Scientist: A histidine on one of the target's helices sits in this site, between an acidic loop and strands bearing hydrophobic side chains. The target is a bacterial DUF4258 domain-containing protein, and the binder is an antibody Fv.

The target sequence: MSGLTFTSILWDRDDDPEGNVPHIARHNVTTEEVEDVFKKPTGTGTSRSSGRPIVFGDTRAGRHIMVAYEGIDASTAYPITAYEVRKRRRP

The starting design: VH: EVQLVESGAEVKKPGSSVKVSCKASGYIFITRAIHWVRQAPGQGLEWMGGIYPIKDKIYYAQKFQGRVTITADESTSTAYMELSSLRSEDTAVYYCARQKLDSSGAMAVWGQGTTVTVSS VL: QSALTQPASVSGSLGQSVTISCTGTSSDFRGQNDVSWYQQHPGKAPNLMIYEFNRSPGVSNRFSGSKSGNTASLTISGLQAEDEADYYCSSSTSNYNPVFGGGTKLTVL

Modelled complex:
């Protein structure tokens, strides 16, 4: 357990072209995959470029996903962006 | 539909204050920063400050530090900008604008602008 | 200095191309891609045209952005009468505060 306490994920309206769903979809990541990451995180960190908290996890299909997010409150996370990434740390 | 609707035009005397409201709708208010940008007649755009409701953080342009107060009311989805000690050079159109997701400051949605006239 | 420098005016004939420059210092650009361009017609709010070298939804492919060093450029090809407007560049400084250029009035001849 990586210490995350979020029990819900906040998604923008499906019909909002400026929302987080189409933004994340540009990187070929689904809302289900993001939810999988938050359910079973494999790591956490802080984005060097934005300072946002990040979480890592694996999907059922074996993709390793990083999600950058903001905590709305103690139980709710708002995903900003997500990418498929390498599992191991860089040398 | 995402909208930002600003309060109506104001005519103010020098030395007074003005408070402009920006009512947001069509999105989850706390998820995006709201910026305040003004434009004096015939002049360019000038960033005044912004509020990031998720982080409960407020940033001000150095020029306006001490005269501007930016707040937000989550229960009404409304941001406010108050400018005090008004001078004639504060005559301008005041815009609110919502920051684009996953950007450093790009402003994708704008209010219609509030004209503030400061006259003696 | 906290403002980006743009030419005050640029003109071009219908069907031609024009380029509007936007120059700052290294501290005026937080990241390599952190440049936005706004179009403003008289009496209207600014309209975001380009962000991080992408066009906003609905913006014609006649509009494109680029950057070399500390100079960003907006290029408008195939000029049309409705392109006559004011254009502003914007970036975030190293302190994450937005900054605007002084604006460029485009006249279509």

Colleague: That is target His23, numbering sequentially along each chain, as we also do for the antibody. Every structure and binding outcome we discuss is computed rather than measured.

Scientist: Take heavy I28L with heavy L101H. Heavy Ile28 in CDR-H1 rests on target Leu10, while heavy Leu101 in CDR-H3 nestles against target Asn20, His23, Tyr78 and Ile80. How does this mutant fare?

Colleague: It is expected to reduce affinity greatly, so the starting design remains the current lead. No reliable binding arrangement emerges. A polar ring may suit the partly hydrophobic niche poorly, but the two mutations cannot be judged separately.

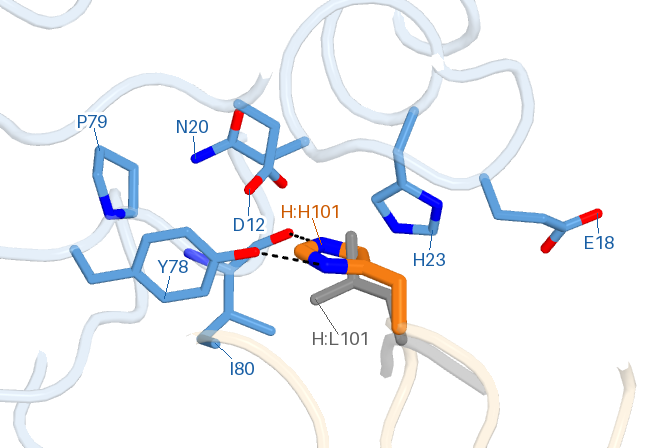
Heavy L101H is shown near target Asn20, His23, Tyr78 and Ile80, with the old side chain gray, the new one orange and target residues blue. In every panel, a dashed line is a polar contact in that particular model; some don't hold up in repeat predictions, and the text doesn't count them.

Scientist: What about heavy I28D alone, replacing the isoleucine that lies against target Leu10?

Colleague: That is computed to be strongly unfavorable, and the antibody cannot be placed with confidence. Aspartate probably loses the hydrophobic contact while bringing negative charge near target Asp12.

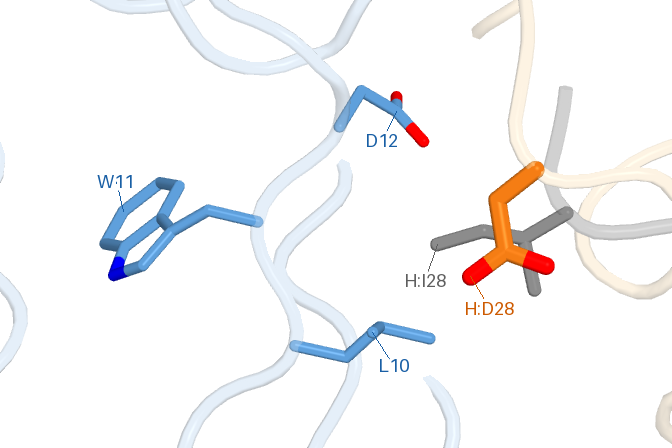
Heavy I28D is shown with target Leu10, Trp11 and Asp12.

Scientist: Heavy L101I moves a branch on the side chain that meets target Asn20, His23, Tyr78 and Ile80. What follows?

Colleague: The mutation is expected to enhance affinity, and this mutant becomes the current lead. Isoleucine keeps those partners except Tyr78, and heavy Ala108 now meets target Glu18. Branching closer to the backbone may help CDR-H3 settle against the site.

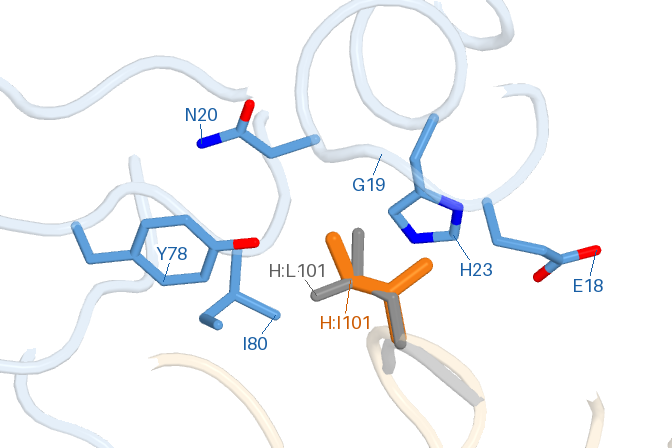
Heavy L101I appears among target Glu18, Asn20, His23, Tyr78 and Ile80.

Scientist: And heavy I101V, where the isoleucine touches target Asn20, His23 and Ile80?

Colleague: A large reduction in affinity is expected, so isoleucine stays. Valine still reaches target His23 and Ile80 but loses Asn20. It has the same branching with one carbon fewer, which suggests that it underfills the niche.

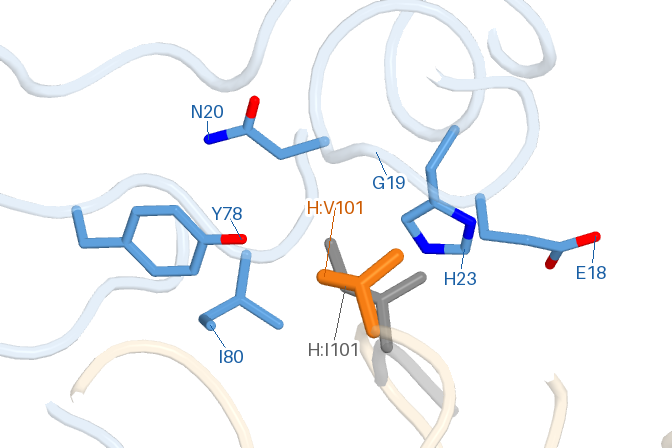
Heavy I101V is drawn beside target Asn20, His23 and Ile80.

Scientist: Next door, heavy Lys100 forms a salt bridge with target Glu18. What does heavy K100G do?

Colleague: It is computed to be unfavorable. Glycine makes no lasting contact, although heavy Ile101 picks up target Glu18 and Tyr78. That packing apparently cannot replace the charge pair, and glycine may also loosen the loop.

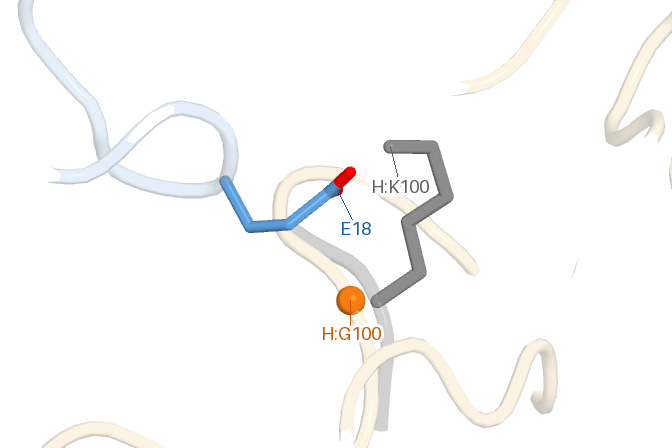
Heavy K100G is shown with target Glu18.

Scientist: Consider heavy I28R with light N54H. The isoleucine contacts target Leu10, and the asparagine, in CDR-L2, just grazes target Arg26.

Colleague: Together they are expected to enhance affinity, and both enter the current lead. Heavy Arg28 still leans on target Leu10, while light His54 has no stable partner. Arginine's hydrocarbon stem may preserve packing while its charge suits the acidic loop, but neither mutation can take the credit alone.

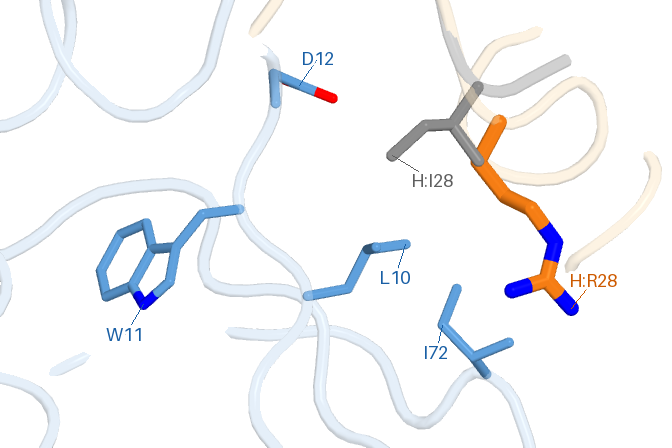
Heavy I28R appears with target Leu10, Trp11, Asp12 and Ile72.

Scientist: Heavy Thr31 in CDR-H1 sits against target Tyr78. How does heavy T31F compare?

Colleague: It is computed to be highly unfavorable. Phenylalanine reaches target Leu10 and Ile72 as well as Tyr78, but heavy Arg28 loses Leu10 and heavy Ile30 loses Ile72. The bulky ring seems to gain its contacts by crowding out its neighbors.

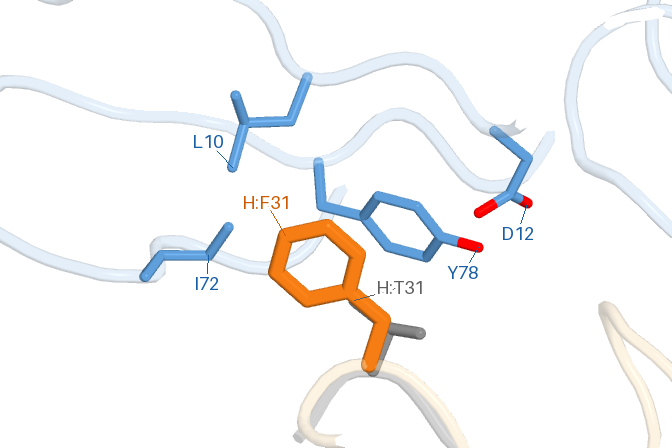
Heavy T31F is drawn among target Leu10, Asp12, Ile72 and Tyr78.

Scientist: Suppose heavy R28M comes with heavy I101N. In the current lead, the arginine touches target Leu10, and the isoleucine touches target Asn20 and His23.

Colleague: That pair is expected to reduce affinity sharply, and it yields no trustworthy complex. I suspect the polar asparagine, given how sensitive heavy position 101 is, though methionine may contribute.

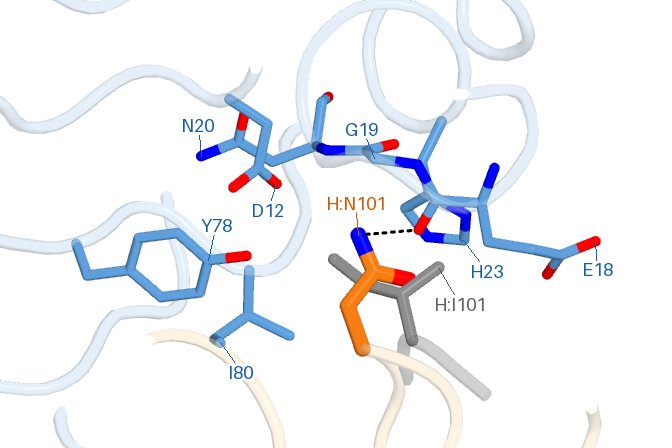
Heavy I101N is shown near target Asn20, His23, Tyr78 and Ile80.

Scientist: Heavy Ala108 in CDR-H3 lies against target Glu18. What happens with heavy A108D?

Colleague: Predicted affinity is essentially unchanged, and alanine stays. Aspartate keeps the contact but puts like charges close together. Meanwhile heavy Ile101 gains target Ile80 and light Pro57 gains target Glu18, perhaps offsetting the repulsion.

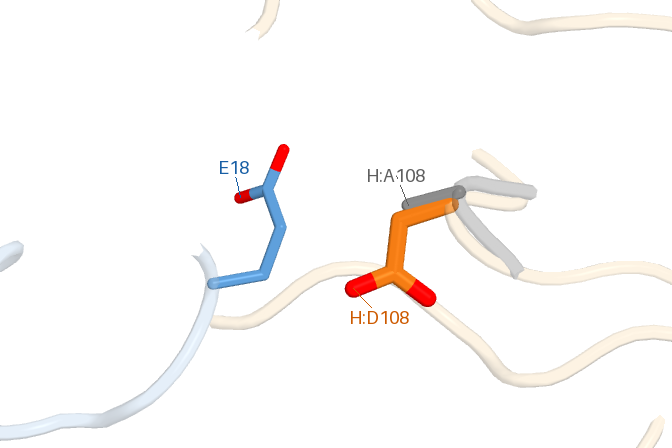
Heavy A108D appears beside target Glu18.

Scientist: And heavy G26V, where the CDR-H1 glycine only brushes target Arg13?

Colleague: This mutation is computed to be unfavorable. Valine skims target Asp16 instead. Heavy Val2 gains target Pro17, and heavy Thr31 meets target Leu10 and hydrogen-bonds to Asp12. However, heavy Ile30 leaves target Ile72, and light Pro57 leaves target Pro17. Replacing a flexible glycine may shift how the whole antibody sits.

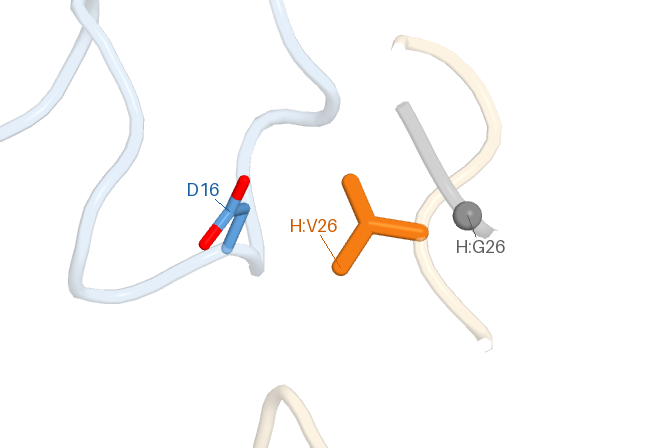
Heavy G26V is drawn with target Asp16.

Scientist: Light Pro57 in CDR-L2 rests against target Pro17. What about light P57L?

Colleague: Leucine there is expected to reduce affinity. It still touches target Pro17, so the contacts do not explain the result. Proline's rigidity might help shape its own loop.

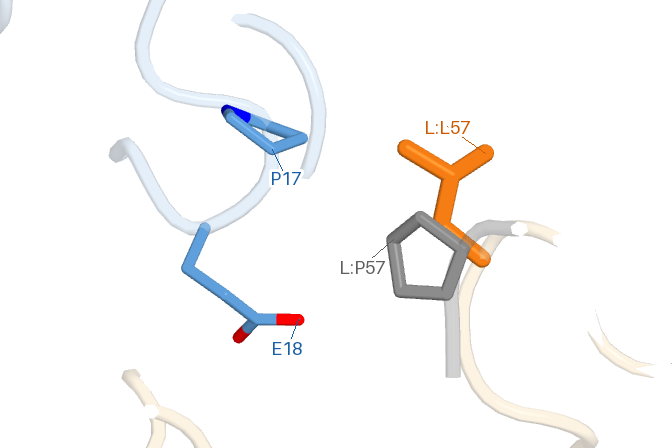
Light P57L is shown with target Pro17 and Glu18.

Scientist: Light His54 has no persistent contact in the current lead. How does light H54E do?

Colleague: It is computed to be about neutral, so histidine remains. Glutamate lies along target Arg26 and forms a salt bridge with it. The cost of stripping water from both charges may cancel their attraction.

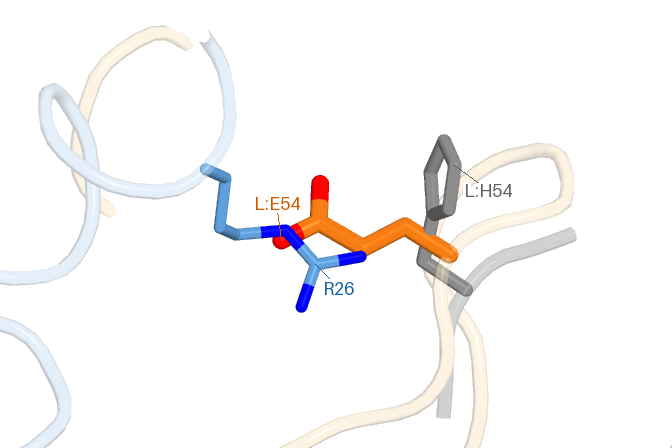
Light H54E appears next to target Arg26.

Scientist: Light Phe29 in CDR-L1 also lacks a regular partner on the target. What does light F29T change?

Colleague: Expected affinity stays about level, and the mutation is not carried forward. Threonine does not engage the target either, so the position probably lies outside the interface.

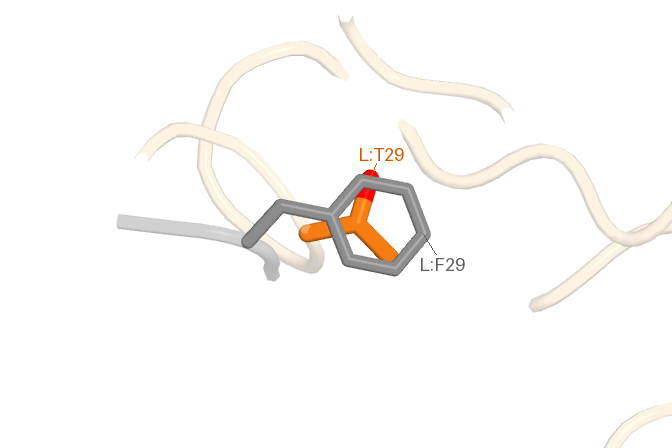
Light F29T is shown with no target residue close enough to draw.

Scientist: Now take heavy I101D with heavy D102G. The isoleucine contacts target Asn20 and His23. Heavy Asp102 forms a salt bridge with target Arg52, hydrogen-bonds to His23, and fits against His23, Ile80 and Thr81.

Colleague: The combination is computed to be very unfavorable, with no dependable placement of the antibody. It puts a charge into a packing position and removes the side chain that pairs with target Arg52. Either could be responsible.

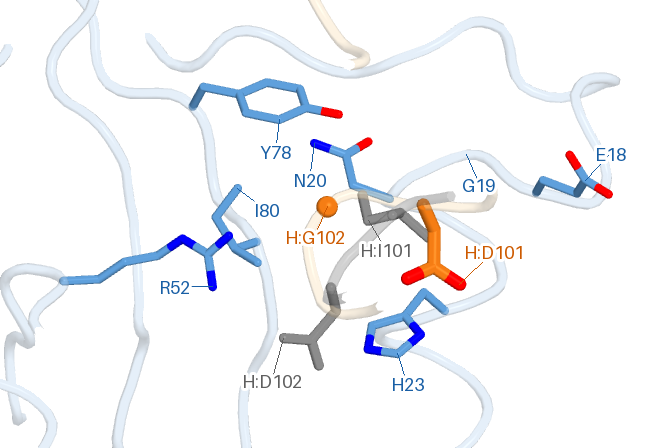
Heavy I101D and D102G are drawn with target Asn20, His23, Arg52 and Ile80.

Scientist: What of heavy R28F with heavy A108D? The old residues touch target Leu10 and Glu18, respectively.

Colleague: No appreciable change in affinity is expected, and the current lead stands. Phenylalanine covers target Leu10 and Asp12. Aspartate again sits near the like charge of target Glu18, with the same added contacts from heavy Ile101 and light Pro57. Since heavy A108D alone is computed to be neutral, heavy position 28 appears to accept an aromatic ring about as well as arginine.

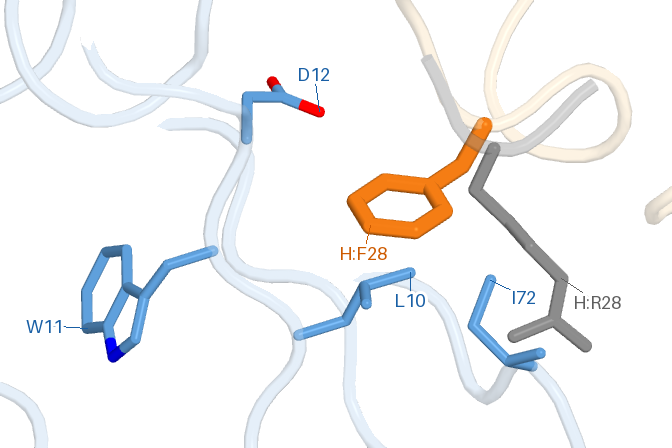
Heavy R28F appears with target Leu10, Trp11, Asp12 and Ile72.

Scientist: Heavy D102N puts an amide in place of the carboxylate that pairs with target Arg52 and hydrogen-bonds to His23. What is the effect?

Colleague: It is expected to reduce affinity substantially. Yet asparagine hydrogen-bonds to both residues and keeps the packing against target His23, Ile80 and Thr81, while light His54 gains target Arg26. The salt bridge is what disappears, which points to the negative charge as the important feature.

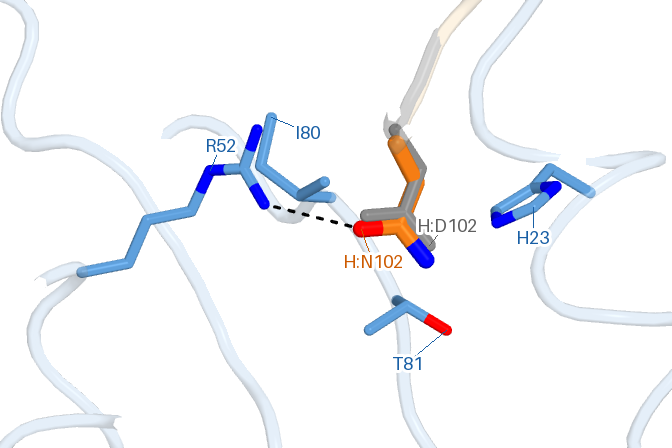
Heavy D102N is shown among target His23, Arg52, Ile80 and Thr81.

Scientist: Heavy Ile54 in CDR-H2 touches target Ile72 in the current lead. How does heavy I54L fare?

Colleague: It is computed to be favorable and joins the current lead. Leucine spans target Glu70 and Ile72, as isoleucine does in the starting design. Elsewhere, heavy Ile101 meets target Ile80, light His54 meets target Arg26, and light Pro57 meets target Glu18. Branching farther from the backbone may let both chains seat more closely.

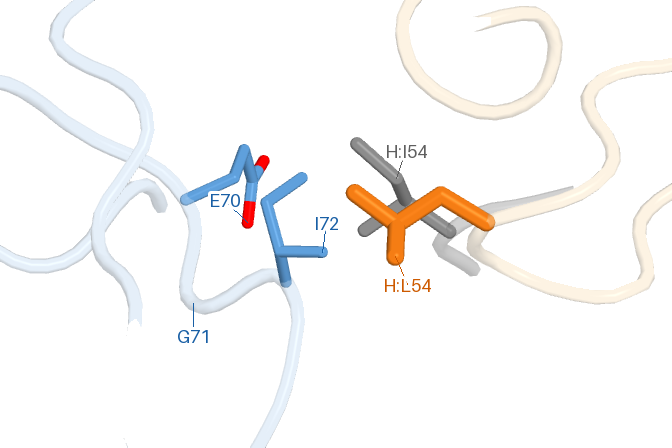
Heavy I54L is drawn beside target Glu70, Gly71 and Ile72.

Scientist: Which design is best overall?

Colleague: The one carrying heavy I28R, I54L and L101I with light N54H. Together these are expected to enhance affinity greatly over the start, and the interface is predicted with confidence.

Its sequence: VH: EVQLVESGAEVKKPGSSVKVSCKASGYRFITRAIHWVRQAPGQGLEWMGGIYPLKDKIYYAQKFQGRVTITADESTSTAYMELSSLRSEDTAVYYCARQKIDSSGAMAVWGQGTTVTVSS VL: QSALTQPASVSGSLGQSVTISCTGTSSDFRGQNDVSWYQQHPGKAPNLMIYEFHRSPGVSNRFSGSKSGNTASLTISGLQAEDEADYYCSSSTSNYNPVFGGGTKLTVL

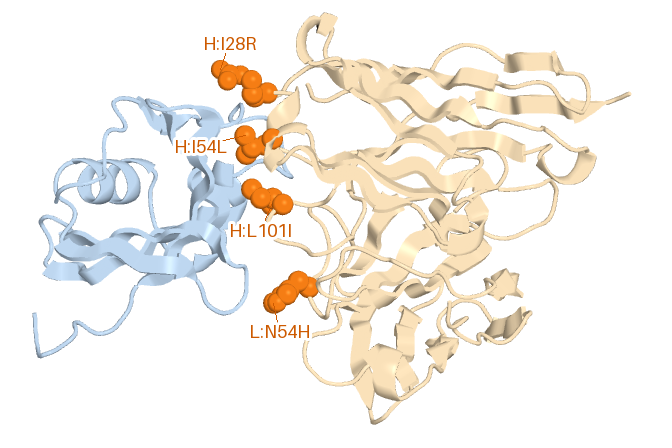
The whole final complex shows the target in pale blue and the binder in pale orange, with side chains that differ from the start as orange spheres.

Scientist: So what does this target want from a binder?

Colleague: Around target His23, the predictions favor a closely fitted hydrophobic side chain beside a negative charge. That means isoleucine at heavy 101, ahead of leucine and well ahead of valine, and aspartate at heavy 102 facing target Arg52.

They also favor positive partners for the target's acids. Heavy Lys100 pairs with target Glu18. Heavy Arg32, Lys55 and Arg98 pair with target Asp12, Glu70 and Asp16, respectively, though no mutant tests them.

Along the strands, the preference is for leucine at heavy 54, a small residue such as threonine at heavy 31, and a side chain at heavy 28 that can cover target Leu10, such as arginine or phenylalanine. Heavy Gly26 and light Pro57 are worth keeping, while heavy 108, light 29 and light 54 tolerate the alternatives seen here.

The predictions argue against an acid at heavy 28, a bulky ring at heavy 31, a shorter or probably a polar residue at heavy 101, and losing the charge at heavy 100 or 102. They also caution against adding contacts that displace existing ones.